# An antibody Fv against a PhoP family regulator, change by change

Our target was a PhoP family transcriptional regulator from Actinomycetes.

Target sequence: MLAVQDVRLDPSTRQVWRGEREIRLSRKEFQLLHALMARPDDIVTRGELMADVWQTSFYTNSKTIDVHLGWLRRKLDDDPRNPTLITTHRGRGLRFESAAPVPG

Starting Fv, numbered sequentially along each chain: VH: EVQLVQSGAEVKKPGSSVKVSCKASGGSFRDSAFSWVRQAPGQGLEWMGVIVIFFDVTNYAQKFQGRVTITADESTSTAYMELSSLRSEDTAVYYCARKDHRTNSETSWGQGTLVTVSS VL: NFMLTQPHSVSESPGKTVTISCTRSSGSIDNDDVQWYQQRPGSAPTTVIYEDSKRPSGVPDRFSGSIDSSSNSASLTISGLKTEDEADYYCQSEGDDIFEMVFGGGTKLTVL

This is the structural model for those sequences.
């Protein structure tokens, strides 16, 4: 069981929760979230994500990650314009934040 | 209940284009992705491409890149596939296939559209 | 990208059980959900299994899907075979690109 902020992820059952609400993810969305939550606060590169989630060392379409991330953020209620869970670091990769920014 | 109704059969000459429609009812059009899959006579299923409605993203199989255009009209809940520079080997039944990516639905299939390319 | 290999044909008698295999050439079968489609002659495909083992509403429970990680394969099992089960069956998994559909070559099931 991984838990970062109010997101919990069970690798054995492939279940995910945000707070008390269970979130139904696709397999790729789950694998993407798992890869990020396994290394909180670390930047996981797009190359690492393609290798780990899509099982390829070669990729020509970076939109694959972005589409799945878009659905993942929407299902987690993580606003892509002001994310509190998953941040994009242009030219570097994605990061799951260990601490939510407090609005204000 | 999801239903997909495709446009009728077409006979086309080589070098022309065809545009097949796929009208969706039920479920959320915006949350869906629509693939186009064709089947030549006696052959298996061949993926042509997809449109992801919410993000307005298309992805085409390399074989069809440059000849296929997949579009959608949210106001009519209709997806379209246009194939240009037709040749006899493009004779096939063309299917639309829909999946709701918010709910992770099963794939729903249209009834198919026979496109015959002959001189 | 990977390939999905199915036997070209299988046959079995009514009332018996048949299993159709779907072997993935590279990458793990566990990484992408496997769908199974039934296509009767002259008809559109219909989904009989999705997410490896789930049945859509209206699909009989004699249809089951399974994954064998050790052989890197998926299987469709049809028990209590009926003559109406005679069809082509395709496995499908998502490819490396955005929602790419990778199909197996198809298996013709004959019920004798």
């Amino acid at each position: 069981m991984l838990a970062v902020q109010d997101v919990r992820l069970d690798p054995s059952t492939r279940q995910v929760w945000r707070g008390e609400r269970e979130i139904r993810l696709s397999r790729k969305e789950f694998q993407l979230l798992h890869a990020l939550m396994a290394r909180p606060d670390d930047i996981v590169t797009r190359g690492e994500l393609m290798a780990d989630v899509w099982q390829t060392s070669f990729y020509t379409n970076s939109k694959t990650i972005d589409v799945h991330l878009g659905w993942l953020r929407r299902k987690l209620d993580d606003d892509p314009r002001n994310p509190t869970l998953i941040t994009t670091h242009r030219g570097r990769g994605l990061r799951f934040e260990s601490a939510a920014p407090v609005p204000g | 209940e999801v239903q997909l109704v495709q446009s009728g059969a077409e006979v086309k000459k080589p070098g022309s284009s065809v545009k097949v429609s796929c009208k969706a009812s039920g479920g959320s059009f915006r949350d869906s992705a629509f693939s186009w899959v064709r089947q030549a006579p006696g052959q298996g299923l061949e993926w042509m491409g997809v449109i992801v409605i919410f993000f307005d993203v298309t992805n085409y199989a390399q074989k069809f890149q440059g000849r296929v255009t997949i579009t959608a009209d949210e106001s009519t809940s209709t997806a379209y596939m246009e194939l240009s520079s037709l040749r006899s080997e493009d004779t096939a039944v063309y299917y639309c296939a829909r999946k709701d990516h918010r709910t992770n639905s099963e794939t729903s299939w249209g009834q198919g559209t026979l496109v015959t390319v002959s001189s | 990208n990977f390939m999905l290999t199915q036997p070209h044909s299988v046959s079995e008698s009514p009332g018996k059980t048949v299993t159709i295999s779907c072997t993935r050439s590279s990458g793990s079968i566990d990484n992408d959900d496997v769908q199974w489609y039934q296509q009767r002659p002259g008809s559109a495909p219909t989904t009989v299994i999705y997410e490896d083992s789930k049945r859509p509403s209206g699909v009989p429970d004699r249809f089951s899907g399974s994954i064998d990680s050790s052989s890197n394969s998926a299987s469709l099992t049809i028990s209590g075979l009926k003559t109406e089960d005679e069809a082509d069956y395709y496995c499908q998994s998502e490819g490396d690109d955005i929602f790419e559909m990778v199909f197996g070559g198809g298996t013709k099931l004959t019920v004798l």

The structures and binding effects that follow may be plausible, but all were computed rather than measured.

## Step 1: VH Asn104Gly and VL Ser28Gly

We began with two glycines, VH Asn104Gly in CDR-H3 and VL Ser28Gly in CDR-L1, and the calculation disfavored them. VH Asn104 had rested against target Arg24 and Ser26 and hydrogen-bonded to target Lys75; glycine merely brushed Arg24. VL position 28 grazed target Gln55 either way, making the VH change the likelier cause. The starting design remained the template, our best so far.

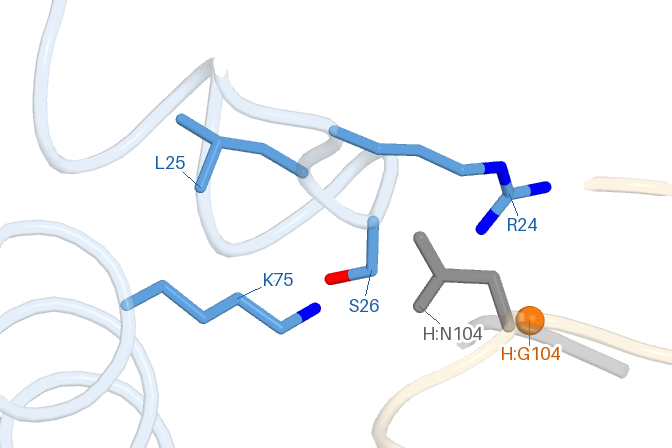
VH Asn104Gly beside target Arg24, Ser26 and Lys75, with the old side chain gray, the new one orange and the target blue. Throughout, dashed lines are the polar contacts of just the one model drawn; the text follows the consensus of the predictions, so the two can differ.

## Step 2: VH Glu106Lys and VL Phe99His

VH Glu106Lys in CDR-H3, paired with VL Phe99His in CDR-L3, was disfavored. VH position 106 had no lasting target contact in either form. The histidine stayed against target Val67 but traded packing with His68 for a hydrogen bond to Trp71. Meanwhile, VH Asp31 and Phe54 lost their packing against that tryptophan, although VH Val52 gained some.

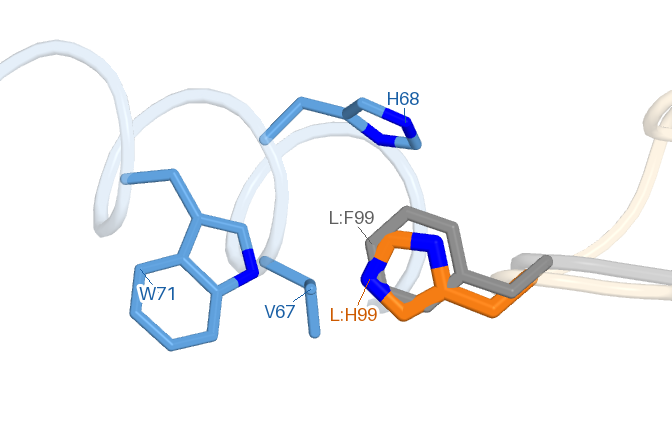
VL Phe99His with target Val67, His68 and Trp71.

## Step 3: VL Glu51Val

Next came VL Glu51Val alone, in CDR-L2, which the calculation disfavored. The glutamate had formed a salt bridge with target Arg24. Valine, short and uncharged, found no steady partner, suggesting that the charge pair had been useful.

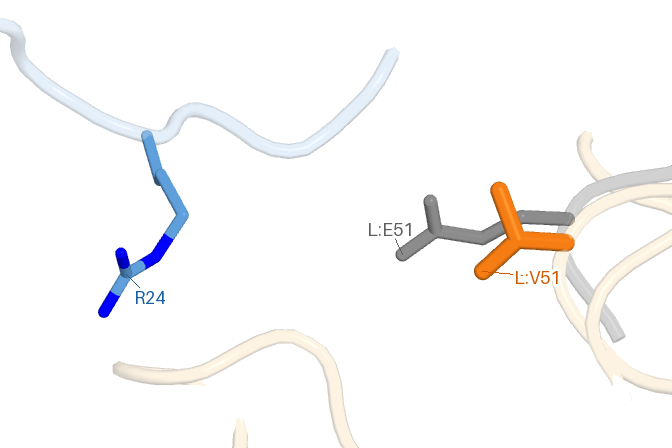
VL Glu51Val beside target Arg24.

## Step 4: VH Phe55Leu and VH Thr103Gln

Together, VH Phe55Leu in CDR-H2 and VH Thr103Gln in CDR-H3 were strongly disfavored. Picture the phenylalanine lying across a target helix, over Val67, Gly70 and Trp71, where glycine's lack of a side chain left room for a ring. Leucine reached only Val67. VH position 103 also lost its backbone hydrogen bond to target Arg24, so either change could have contributed.

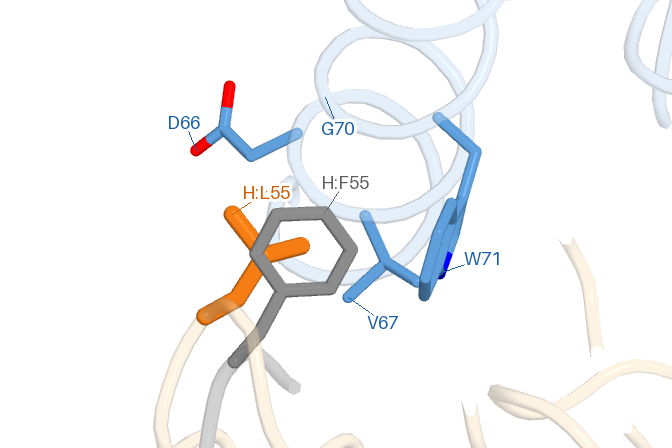
VH Phe55Leu with target Asp66, Val67, Gly70 and Trp71.

## Step 5: VH Asn104Tyr

On its own, VH Asn104Tyr was disfavored by the calculation. Tyrosine kept contact with target Ser26 but gave up the packing against Arg24 and the hydrogen bond to Lys75. A bulky ring was apparently a poor substitute for the compact amide.

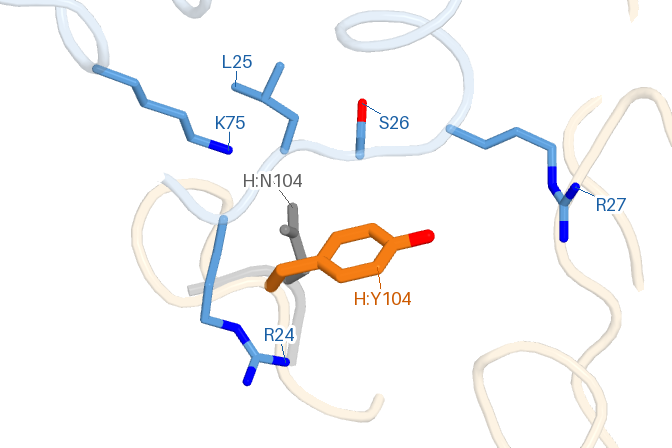
VH Asn104Tyr among target Arg24, Ser26 and Lys75.

## Step 6: VH His101Asp and VL Asn31Ser

With VH His101Asp in CDR-H3 and VL Asn31Ser in CDR-L1, the design was strongly disfavored. Locally, little happened. Aspartate preserved the histidine's contacts with target Trp71 and Lys75, and serine kept the hydrogen bonds to target Lys28 and Gln55, losing only the packing against Gln55. But look farther out: VH Asp31, Phe54 and Arg102 all stopped packing against target Trp71, which may explain part of the penalty.

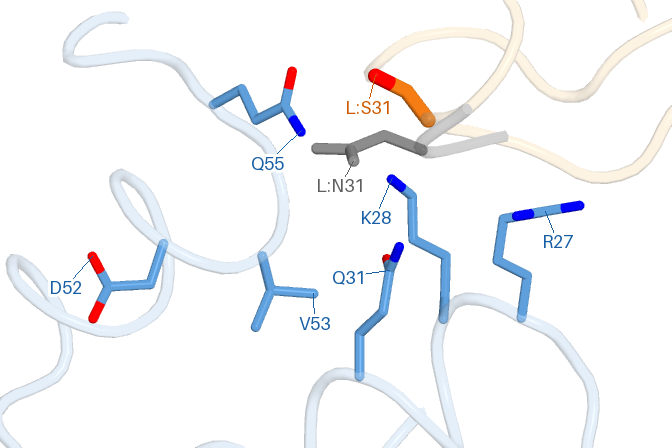
VL Asn31Ser near target Arg27, Lys28 and Gln55.

## Step 7: VH Phe54Gln

We then had VH Phe54Gln in CDR-H2, and the calculation disfavored it. The ring had lain against target Trp71 and Arg74, whereas glutamine offered a hydrogen bond to Trp71. We can infer that this spot preferred nonpolar packing to a polar link.

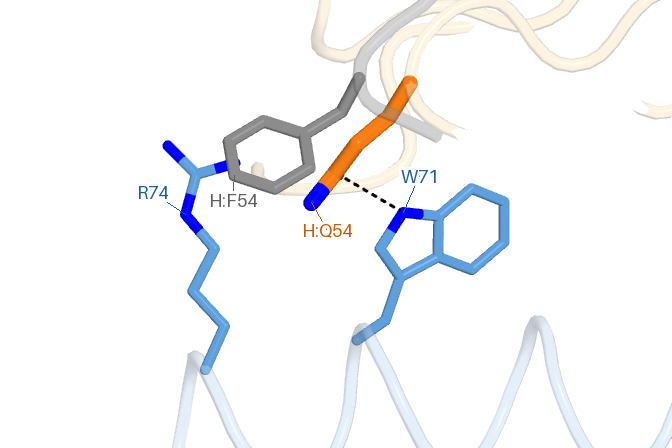
VH Phe54Gln beside target Trp71 and Arg74.

## Step 8: VH Phe55Leu and VL Ser28Ile

VH Phe55Leu returned, now with VL Ser28Ile, and the pair was strongly disfavored. The isoleucine gained a backbone hydrogen bond to target Gln55, but leucine again lost target Gly70 and Trp71. Two large setbacks with different partners pointed toward the leucine, although neither isolated it.

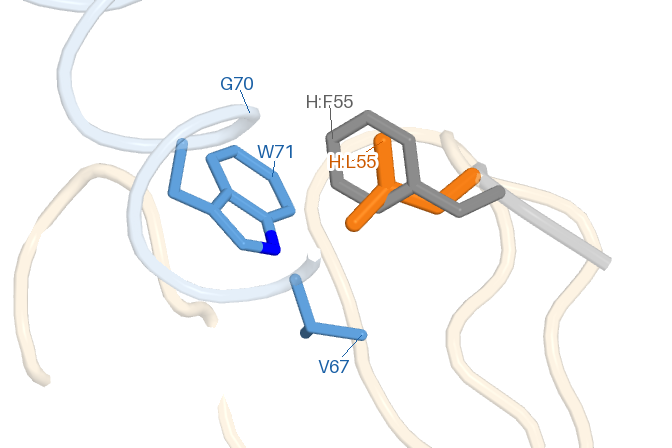
VH Phe55Leu with target Val67, Gly70 and Trp71.

## Step 9: VH Asn104Ile

What about VH Asn104Ile? The calculation disfavored it. Isoleucine lay along the target loop at Arg24, Leu25 and Ser26 and added a backbone hydrogen bond to Arg24. Yet, as with glycine and tyrosine, the bond to target Lys75 disappeared and VH Arg102 came away from target Trp71. Extra packing on the loop seemingly could not compensate.

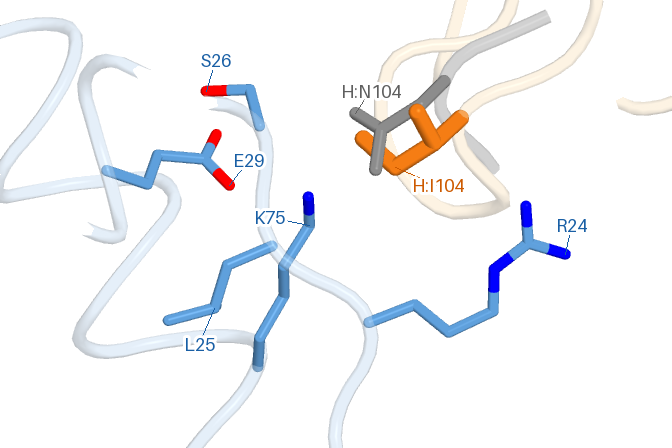
VH Asn104Ile among target Arg24, Leu25, Ser26 and Lys75.

## Step 10: VH Phe55Asp and VL Asp33Phe

Combining VH Phe55Asp with VL Asp33Phe in CDR-L1 gave a disfavored design. The new aspartate replaced broad packing on the target helix with a hydrogen bond to Trp71. The new phenylalanine still leaned on target Arg27 but could not keep the salt bridge. The contacts did not explain why this cost less than the leucine pairs.

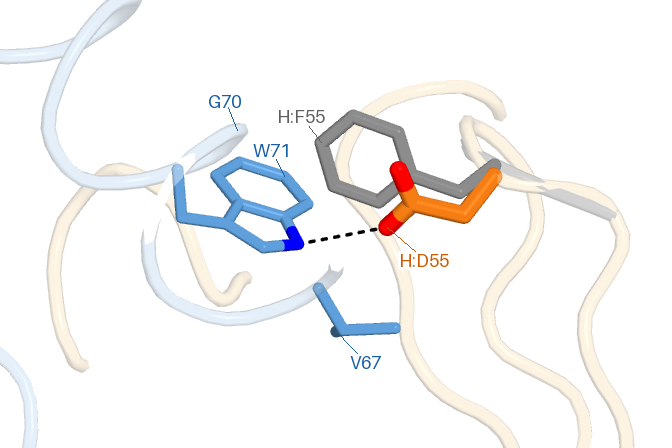
VH Phe55Asp with target Val67, Gly70 and Trp71.

## Step 11: VL Lys54Arg and VL Asp96Asn

VL Lys54Arg in CDR-L2 and VL Asp96Asn in CDR-L3 were favored by the calculation, and both entered the template. Arginine, like lysine, left a positive charge near target Arg24. The aspartate had skimmed target Trp54, Thr56 and Thr64; asparagine skimmed only Trp54. Elsewhere, VH Asn104 gained a hydrogen bond to the backbone of target Arg24, but the changed residues themselves offered no clear explanation.

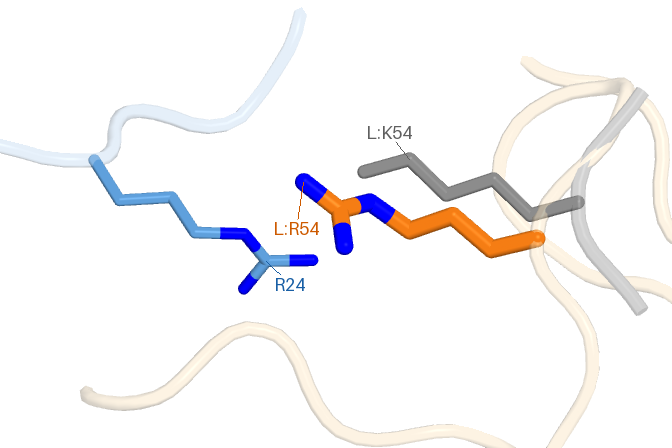
VL Lys54Arg beside target Arg24.

## Step 12: VH Asn104Tyr and VL Asn96Tyr

Two tyrosines, VH Asn104Tyr and VL Asn96Tyr, were strongly disfavored against the new template. VL Tyr96 settled against target Thr56. VH Tyr104 retained packing with target Arg24 and Ser26 but lost the hydrogen bonds to Arg24 and Lys75. That echoed step 5, though the VL change may have added to the cost.

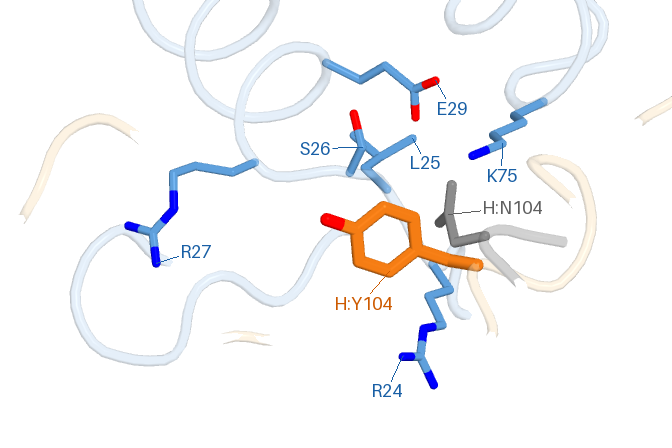
VH Asn104Tyr near target Arg24, Ser26, Glu29 and Lys75.

## Step 13: VL Asn31Asp and VL Phe99Val

Given VL Asn31Asp and VL Phe99Val, the calculation disfavored the result. Aspartate held the backbone hydrogen bond to target Lys28 but let go of Gln55. The smaller valine touched target Trp71 in place of Val67 and His68. As in step 6, VH Asp31, Phe54 and Arg102 lost their packing against the tryptophan, leaving several possible causes.

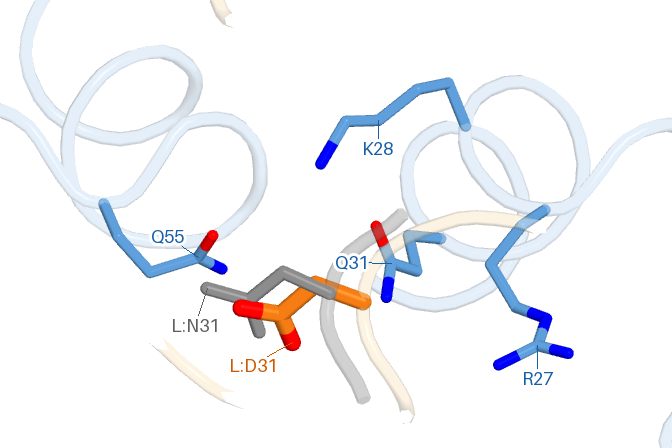
VL Asn31Asp near target Arg27, Lys28 and Gln55.

## Step 14: VH Arg102Met

The single change VH Arg102Met, in CDR-H3, was favored and joined the template. Arginine had touched target Trp71 while holding its positive charge close to target Arg74. Methionine nestled against Trp71, Arg74 and Lys75 together. Remember that arginine and lysine have long hydrocarbon stems: a flexible, neutral side chain could plausibly pack there without the repulsion.

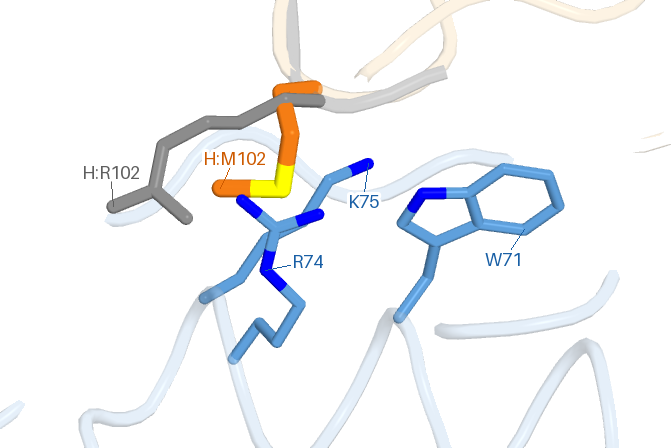
VH Arg102Met with target Trp71, Arg74 and Lys75.

## Step 15: VL Asp32Gln and VL Phe99Tyr

VL Asp32Gln in CDR-L1 arrived with VL Phe99Tyr; the calculation favored the pair, and both were carried forward. Glutamine exchanged a salt bridge with target Lys28 for packing. Tyrosine kept target Val67, lost His68, and hydrogen-bonded to Trp71 instead of packing against it. VH Thr58 also gained a backbone hydrogen bond to target Lys63. Notice that histidine made the same contacts as this tyrosine in step 2, so those alone could not explain the gain.

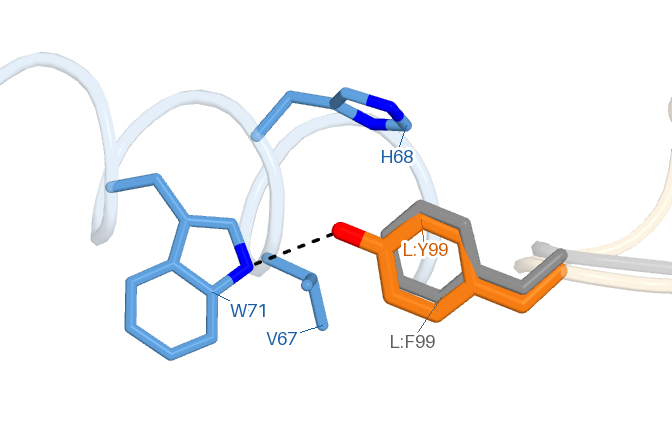
VL Phe99Tyr with target Val67, His68 and Trp71.

## Step 16: VH Thr58Gln

VH Thr58Gln, in CDR-H2, was neither favored nor disfavored, and the template stood. Both residues hydrogen-bonded to target Lys63 through their backbone, which probably made the side chain unimportant.

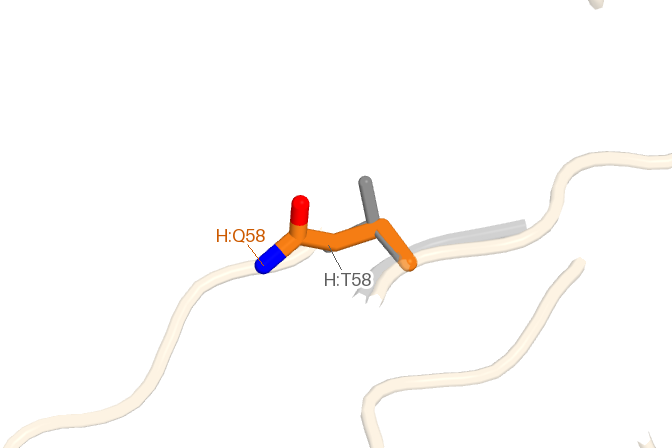
VH Thr58Gln, with no target residue near enough to be drawn.

## Step 17: VH Phe54Leu and VH His101Arg

VH Phe54Leu with VH His101Arg left the calculation essentially indifferent, and neither was kept. Leucine preserved the packing against target Trp71 and Arg74 that glutamine had lost in step 7. Arginine reproduced the histidine's packing with target Trp71 and its backbone hydrogen bond to Lys75. The similar contacts fitted the similar outcome.

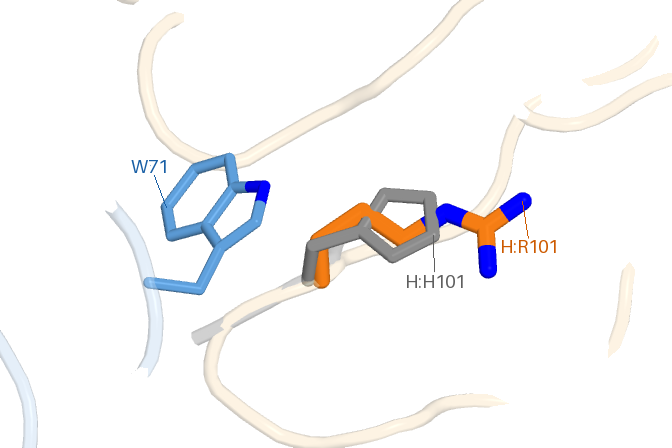
VH His101Arg beside target Trp71.

## What this target wanted

The best design was the template from step 15, carrying VH Arg102Met and VL Asp32Gln, Lys54Arg, Asp96Asn and Phe99Tyr. The calculation strongly favored it over the start, and its interface was predicted with confidence.

Final Fv: VH: EVQLVQSGAEVKKPGSSVKVSCKASGGSFRDSAFSWVRQAPGQGLEWMGVIVIFFDVTNYAQKFQGRVTITADESTSTAYMELSSLRSEDTAVYYCARKDHMTNSETSWGQGTLVTVSS VL: NFMLTQPHSVSESPGKTVTISCTRSSGSIDNQDVQWYQQRPGSAPTTVIYEDSRRPSGVPDRFSGSIDSSSNSASLTISGLKTEDEADYYCQSEGNDIYEMVFGGGTKLTVL

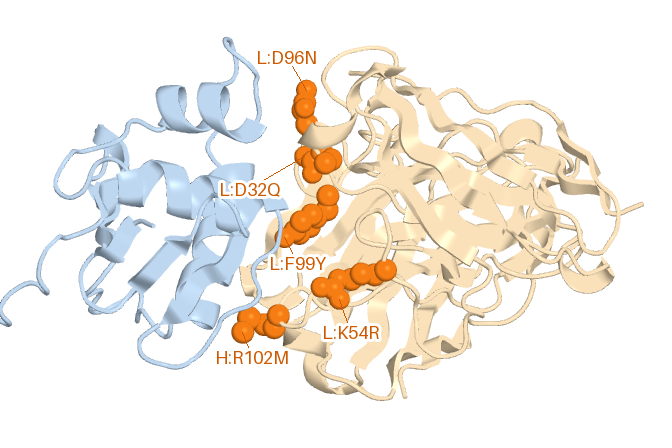
The whole final complex, with the target pale blue, the binder pale orange and side chains that differ from the start as orange spheres.

So what should we take away? First, the predictions favored nonpolar cover for the target helix from Val67 to Lys75. That meant phenylalanine at VH 55, a hydrophobic residue at VH 54, and methionine over arginine at VH 102, beside target Arg74. At VL 99, designs with phenylalanine or tyrosine fared better than those with histidine or valine, though always in paired changes.

Second, they favored specific polar partners along the target's basic stretch from Arg24 to Lys28. VL Glu51 supplied an acid for target Arg24, and VH Asn104 linked that loop to target Lys75 with a small amide. The best design also retained VL Asp33 and Asp52 opposite target Arg27, and VL Asn31 at target Lys28.

Finally, the predictions argued against shrinking VH Phe55, making VH Phe54 polar, removing the acid at VL 51, or trading the hydrogen bonds of VH Asn104 for bulk.